Client: The target is a bacterial KTSC domain-containing protein: MTRLTSLATLTVPLGGQQIELQEIDYETGGIPLLRVRIREGRRFTVFDIDPGTARAWSEAMRAWAARQADATPPGY

The starting minibinder is: VSEKELEEVKELAKEVASKAEEPENGGGLGQPFKDEEDEKEAMEAYDEIMELMPLMTLDQLDRMMEFFRNFEDNPGLRKEMLGVLEYYKKRLQ

Co-folded model of the target and the binder:
Amino acid sequence: MTRLTSLATLTVPLGGQQIELQEIDYETGGIPLLRVRIREGRRFTVFDIDPGTARAWSEAMRAWAARQADATPPGY
Amino acid sequence: VSEKELEEVKELAKEVASKAEEPENGGGLGQPFKDEEDEKEAMEAYDEIMELMPLMTLDQLDRMMEFFRNFEDNPGLRKEMLGVLEYYKKRLQ
């Protein structure tokens, strides 16, 4: 049985989209994937990314965010 | 995996495709689902496929790649499944 663990849930203030990141634990082992789950109203969009993509994406987002003067912390 | 399980993978792939919405003219990010029920059902089927793939032999992986090359129900799923199959094929080589 596949186990899913929620790692983060974010709400995008401008559009109201909810973004959830999930750790996937396949009992048979195998490809390490991070699930990205996006809700827009009633609709859901889901895709899985490998660790390399997750690292690259997170590093780019962090760098951009760090460059923004007086950035408002998420979740306020 | 057994031959029964290989056939199960094919049926699960069709189930995933039947639940995903067709993107209008240009697709979108990931697989879109009209509601949470369809998303949960489709992703449960997808995850069953993913549980079976590490157990496939090289011959079974090649046979599944051929199945997905001809899989027209959902081009995004086809592309994703071929990528995953290639990953497991490389691990065995």

Consultant: All structures and binding effects here are computed by a model, not measured.

Client: What happens to binding with the binder substitutions D47->N and Y88->D?

Consultant: It likely drops sharply. D47 forms a salt bridge with target R35, which neutral asparagine cannot keep, and Y88 rests against target G30 and I31. The variant has no reliable predicted placement, so either loss could be responsible.

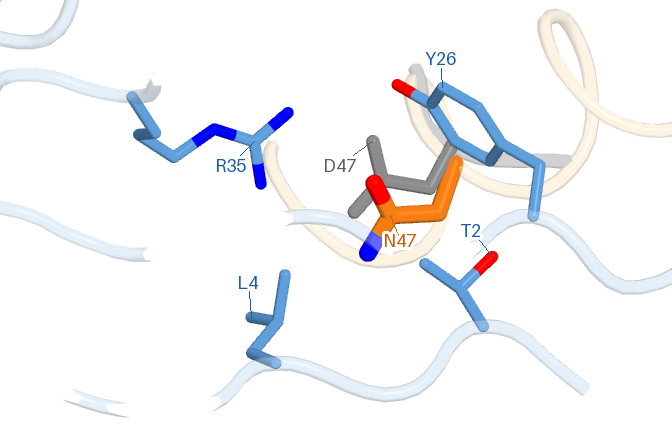
D47->N overlaid on the earlier pose near target T2, L4, Y26 and R35, with the old side chain gray, the new orange and the target blue. Each close-up shows one of several predicted models, with close polar atoms joined by dashes; the discussion ignores those that don't recur across predictions.

Client: Do E39->D, D47->E, M50->L and E51->A together improve, impair or maintain binding?

Consultant: They likely impair it severely. All four lie on helix 2, and alanine cannot reproduce E51's side-chain hydrogen bonds around target T2 and T28. Resizing the other two acids may also disturb their salt bridges, but the new contacts are uncertain.

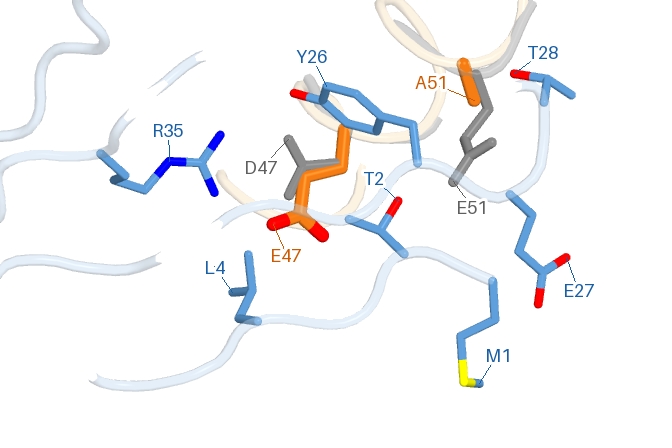
E51->A and D47->E overlaid on the earlier pose, near target T2, Y26, T28 and R35.

Client: Would E21->D with D35->F make the binder better?

Consultant: Probably not; it looks worse. Both are loop positions: D21 still pairs with target R43, and F35 only grazes target R42 and F44, as D35 does. Elsewhere, binder E36 loses its salt bridge to target R37, which may explain the decline.

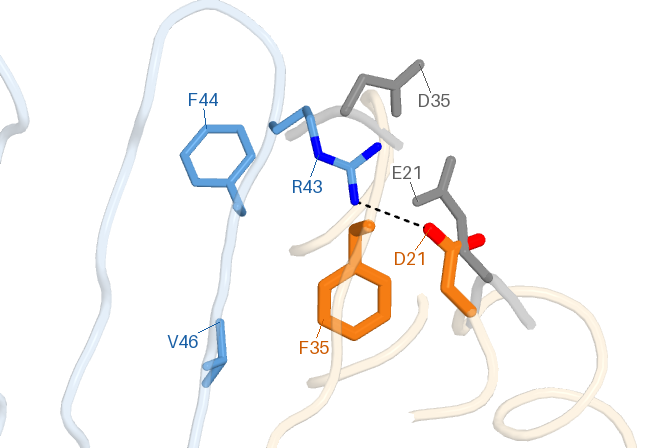
D35->F and E21->D near target R43, F44 and V46, with the old binder overlaid on the new pose.

Client: Suppose I claim that E51->Y, Y87->F, Y88->F and R91->Y beat the reference, our best design so far. Agree?

Consultant: Disagree; predicted binding is much worse. A bulky ring replaces the hydrogen-bonding acid at 51, and helix 4 loses two hydroxyls near target I31. Without a dependable pose, the cause stays open.

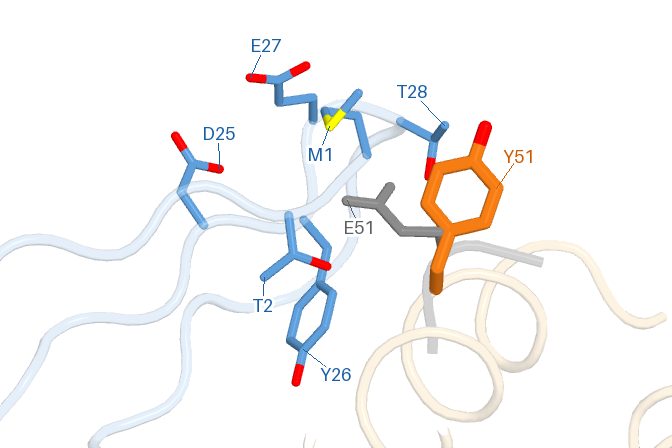
E51->Y near target T2, Y26, E27 and T28.

Client: How would binding shift with L29->F, E51->Q, P54->Q and Y87->W?

Consultant: It would likely weaken greatly. Glutamine keeps E51's length but swaps an acceptor oxygen for a donor, which may suit the target backbone at E27 and T28 poorly. However, three other residues change too, and the model cannot place this variant reliably.

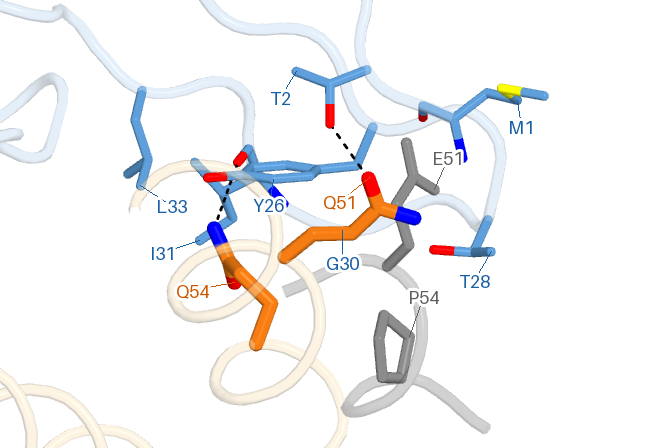
E51->Q and P54->Q near target T2, Y26, T28 and G30.

Client: What happens to binding with Q31->K and R91->M?

Consultant: It likely stays put, so the start remains the reference. Binder strand position 31 bonds to target V46 through its backbone, which lysine preserves. Helix 4 gives up only R91's glancing contact with target G30 and I31.

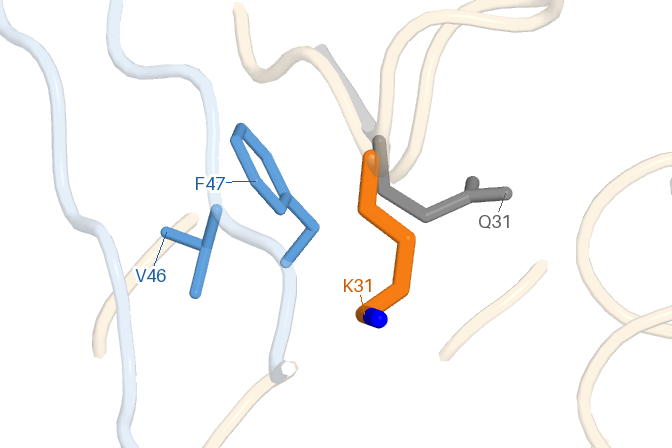
Q31->K beside target V46 and F47.

Client: What is your estimate for Q31->L with K79->R?

Consultant: Binding likely improves, and this variant becomes the reference. L31 keeps the backbone bond to target V46, while position 79 on helix 4 has no lasting target contact before or after. The contacts do not explain the gain.

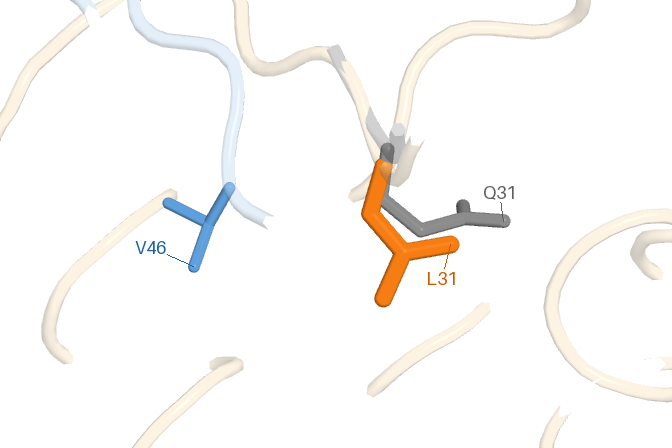
Q31->L beside target V46.

Client: Would adding N25->D, P32->I, K34->P and Y88->H make it better?

Consultant: Probably, yes, and all four carry forward into the reference. On the binder strand, I32 packs against target R43, which proline only brushes. Loop positions 25 and 34 still make little or no contact, and H88 gives up Y88's packing and its hydrogen bond to target I31. The new packing may outweigh that loss, though no substitution is isolated.

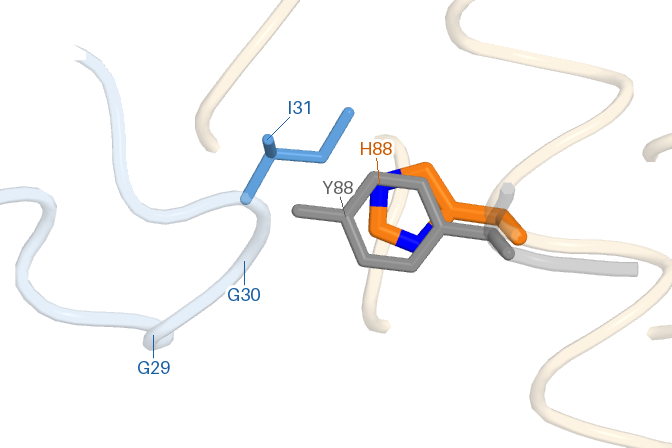
Y88->H near target G29, G30 and I31.

Client: Claim: L31->K, E39->S, E51->D and Y87->L outdo this reference. Agree?

Consultant: Disagree; expect far weaker binding. S39 reduces a salt bridge with target R37 to a hydrogen bond and leaves target V46, while binder E36 also loses its bridge to R37. The shorter D51 loses its bond to target T2 and sits near target E27, whose like charge may repel it.

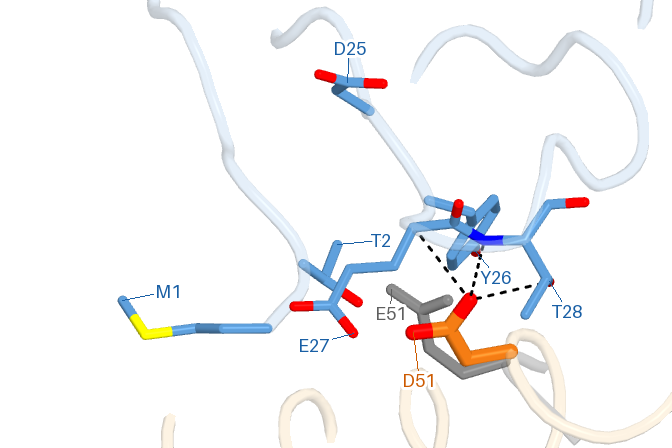
E51->D near target T2, Y26, E27 and T28.

Client: How would binding respond to L31->M, D35->Y, E36->S and Y46->R?

Consultant: It would likely weaken a great deal. The reference's salt bridges from binder D35, E36 and E21 to target R42, R37 and R43, respectively, all disappear. On helix 2, R46 gains one with target D48 but approaches the positive target R35, possibly offsetting that benefit.

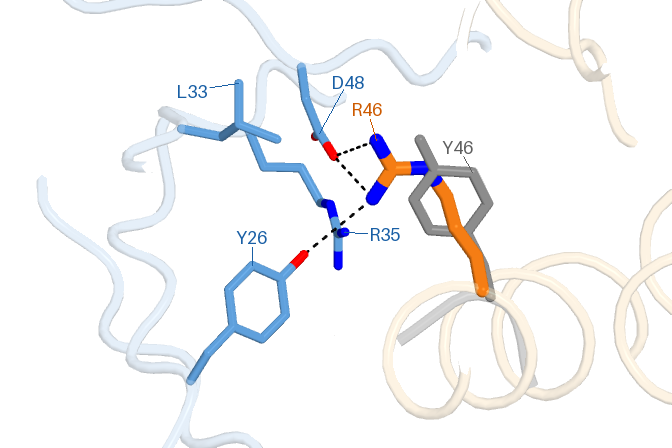
Y46->R among target Y26, L33, R35 and D48.

Client: What happens with L31->T and H88->S?

Consultant: Binding likely goes down. T31 retains the backbone bond to target V46, and the small S88 loses only faint contact with target G30 and I31. These differences offer no clear explanation.

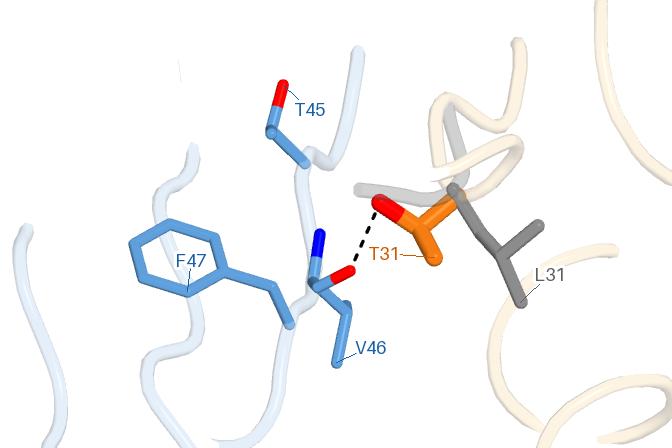
L31->T beside target T45, V46 and F47.

Client: Do L55->N and H88->L improve, impair or maintain binding?

Consultant: They likely impair it. L55 on helix 2 nestles against target T28, whereas polar asparagine scarcely reaches it. Position 88 stays peripheral, so lost packing at 55 is a plausible cause.

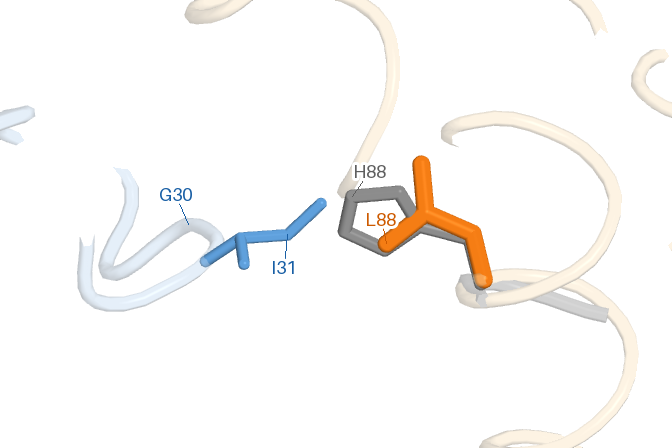
H88->L near target G30 and I31.

Client: Would L29->M, L31->K, E36->P and Y87->H help?

Consultant: Probably not; the variant looks worse. P36 lies against target R42 and F44 but has no charge to pair with R37, and binder E39 stops packing against that arginine. M29 also loosens the loop's contact with target F47. Any of these may contribute.

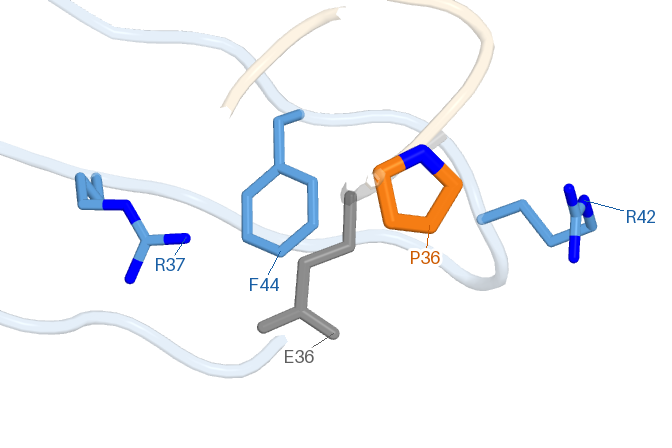
E36->P near target R37, R42 and F44.

Client: Say P34->V, D35->E, E36->A and E39->D give a better binder. Do you agree?

Consultant: No; it is predicted to be far worse. E35 keeps the bridge to target R42, but A36 cannot pair with target R37. D39 still does, yet no longer covers target F44 and V46, suggesting that length matters alongside charge. Binder E21's bridge to target R43 also goes.

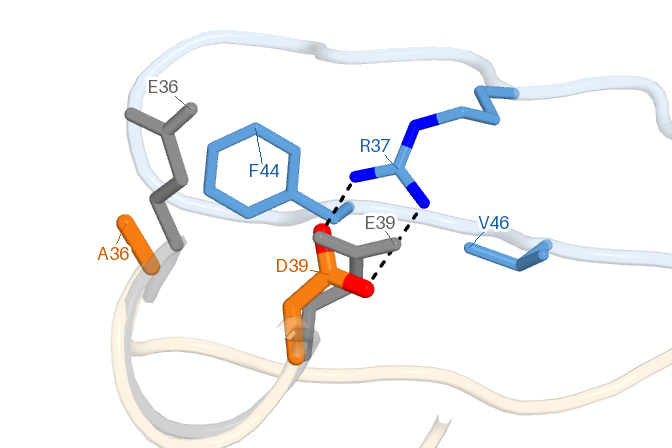
E39->D and E36->A near target R37, F44 and V46.

Client: How would binding shift with E21->K and D47->E?

Consultant: It would likely fall steeply. Reversing the charge at 21 removes the salt bridge to target R43. The longer E47 still pairs with target R35 but loses the hydrogen bond to target Y26, and binder E39 no longer packs against target R37. The damage may be shared.

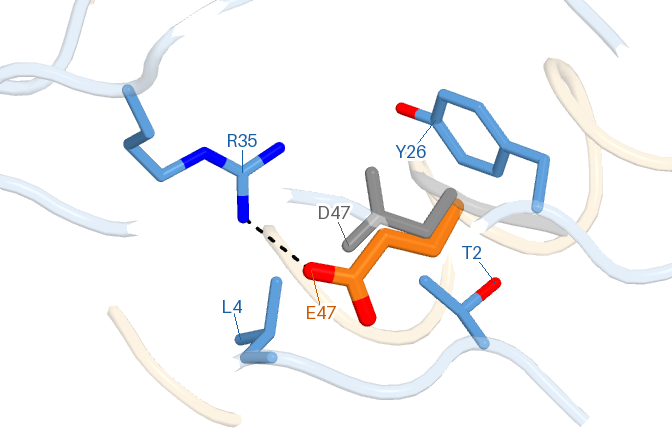
D47->E near target T2, L4, Y26 and R35.

Client: What happens with G30->A, L31->H, E51->I and Y87->H?

Consultant: Binding likely declines. A30 adds packing against target F47, and I51 contacts target M1, T2, Y26 and T28, but E51's side-chain hydrogen bonds are gone. Nonpolar contact may be an incomplete replacement for them.

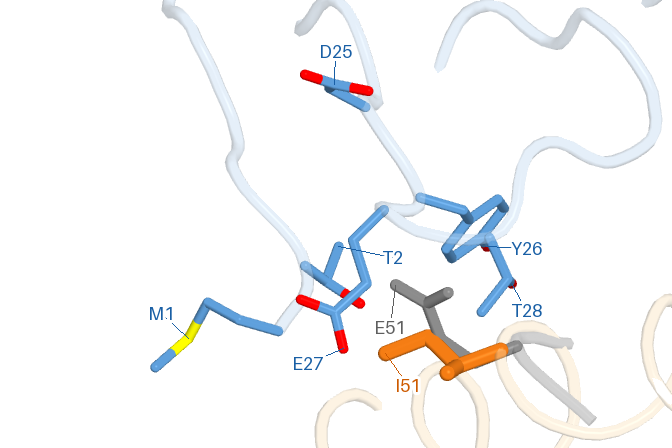
E51->I among target M1, T2, Y26, E27 and T28.

Client: What do you estimate for I32->W with D35->Y?

Consultant: They likely impair binding heavily. W32 extends the strand's packing from target R43 to T45, while Y35 trades a salt bridge with target R42 for packing alone. The lost charge is a reasonable suspect, though tryptophan's bulk could also matter.

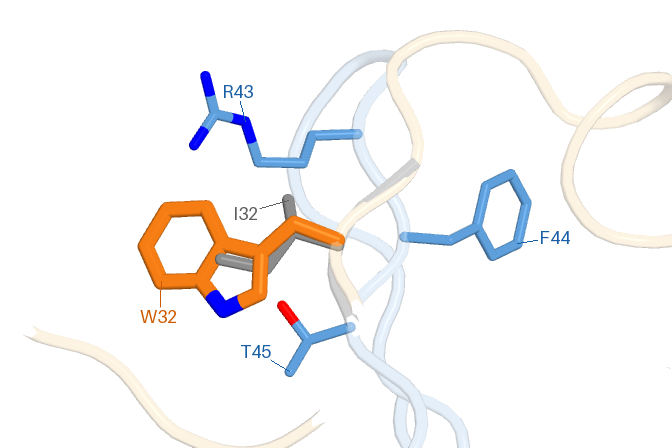
I32->W beside target R43, F44 and T45.

Client: Would L29->W with K40->E make the binder better?

Consultant: Probably not; it looks unchanged, and the reference stands. W29 leaves target F47 and just skims T45, suggesting that the F47 contact is dispensable. E40 on helix 2, like the lysine before it, hardly engages target R37.

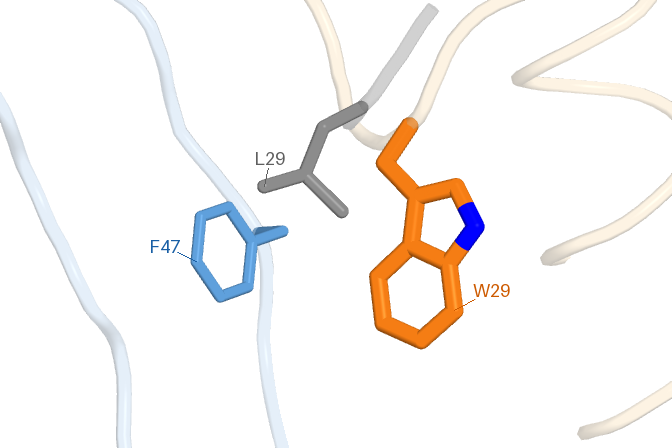
L29->W near target F47.

Client: Which design is best overall?

Consultant: The one carrying N25->D, Q31->L, P32->I, K34->P, K79->R and Y88->H. It has a confidently modelled interface and is predicted to bind far better than the start: VSEKELEEVKELAKEVASKAEEPEDGGGLGLIFPDEEDEKEAMEAYDEIMELMPLMTLDQLDRMMEFFRNFEDNPGLRREMLGVLEYHKKRLQ

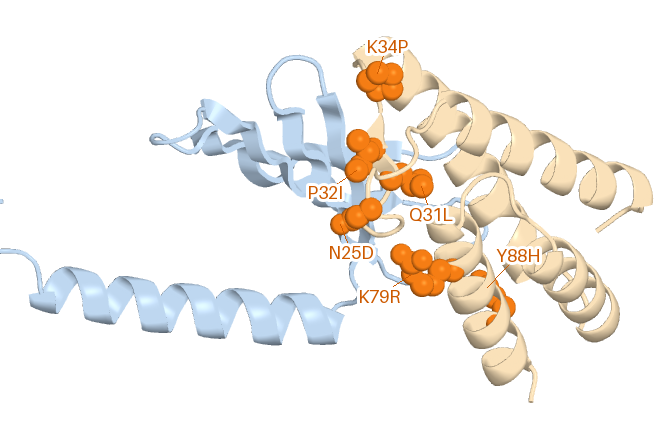
The final complex, with the target pale blue, the binder pale orange and side chains that differ from the start as orange spheres.

Client: What does this target want from a binder?

Consultant: The predictions favor a short strand whose positions 31 and 33 make backbone bonds to target V46 and F44. The best design has leucine at 31, isoleucine at 32 against target R43, and F33 and M43 over target V46.

They also favor acids facing the target's arginines: binder E21 with R43, D35 with R42, E36 and E39 with R37, and D47 with R35. Binder E51 supplies hydrogen bonds to target T2, E27 and T28. Hydrophobic side chains complete the surface, with binder M50 on target Y26, P54 and L55 on target T28, and V84 and Y87 on target I31.

Avoid neutralizing, reversing or resizing those acids: every variant that alters one is predicted to bind worse, although substitutions always come in groups, so individual blame is inferred. Extra aromatic bulk seems a poor trade for these polar contacts, while binder positions 29, 40 and 91 appear more forgiving.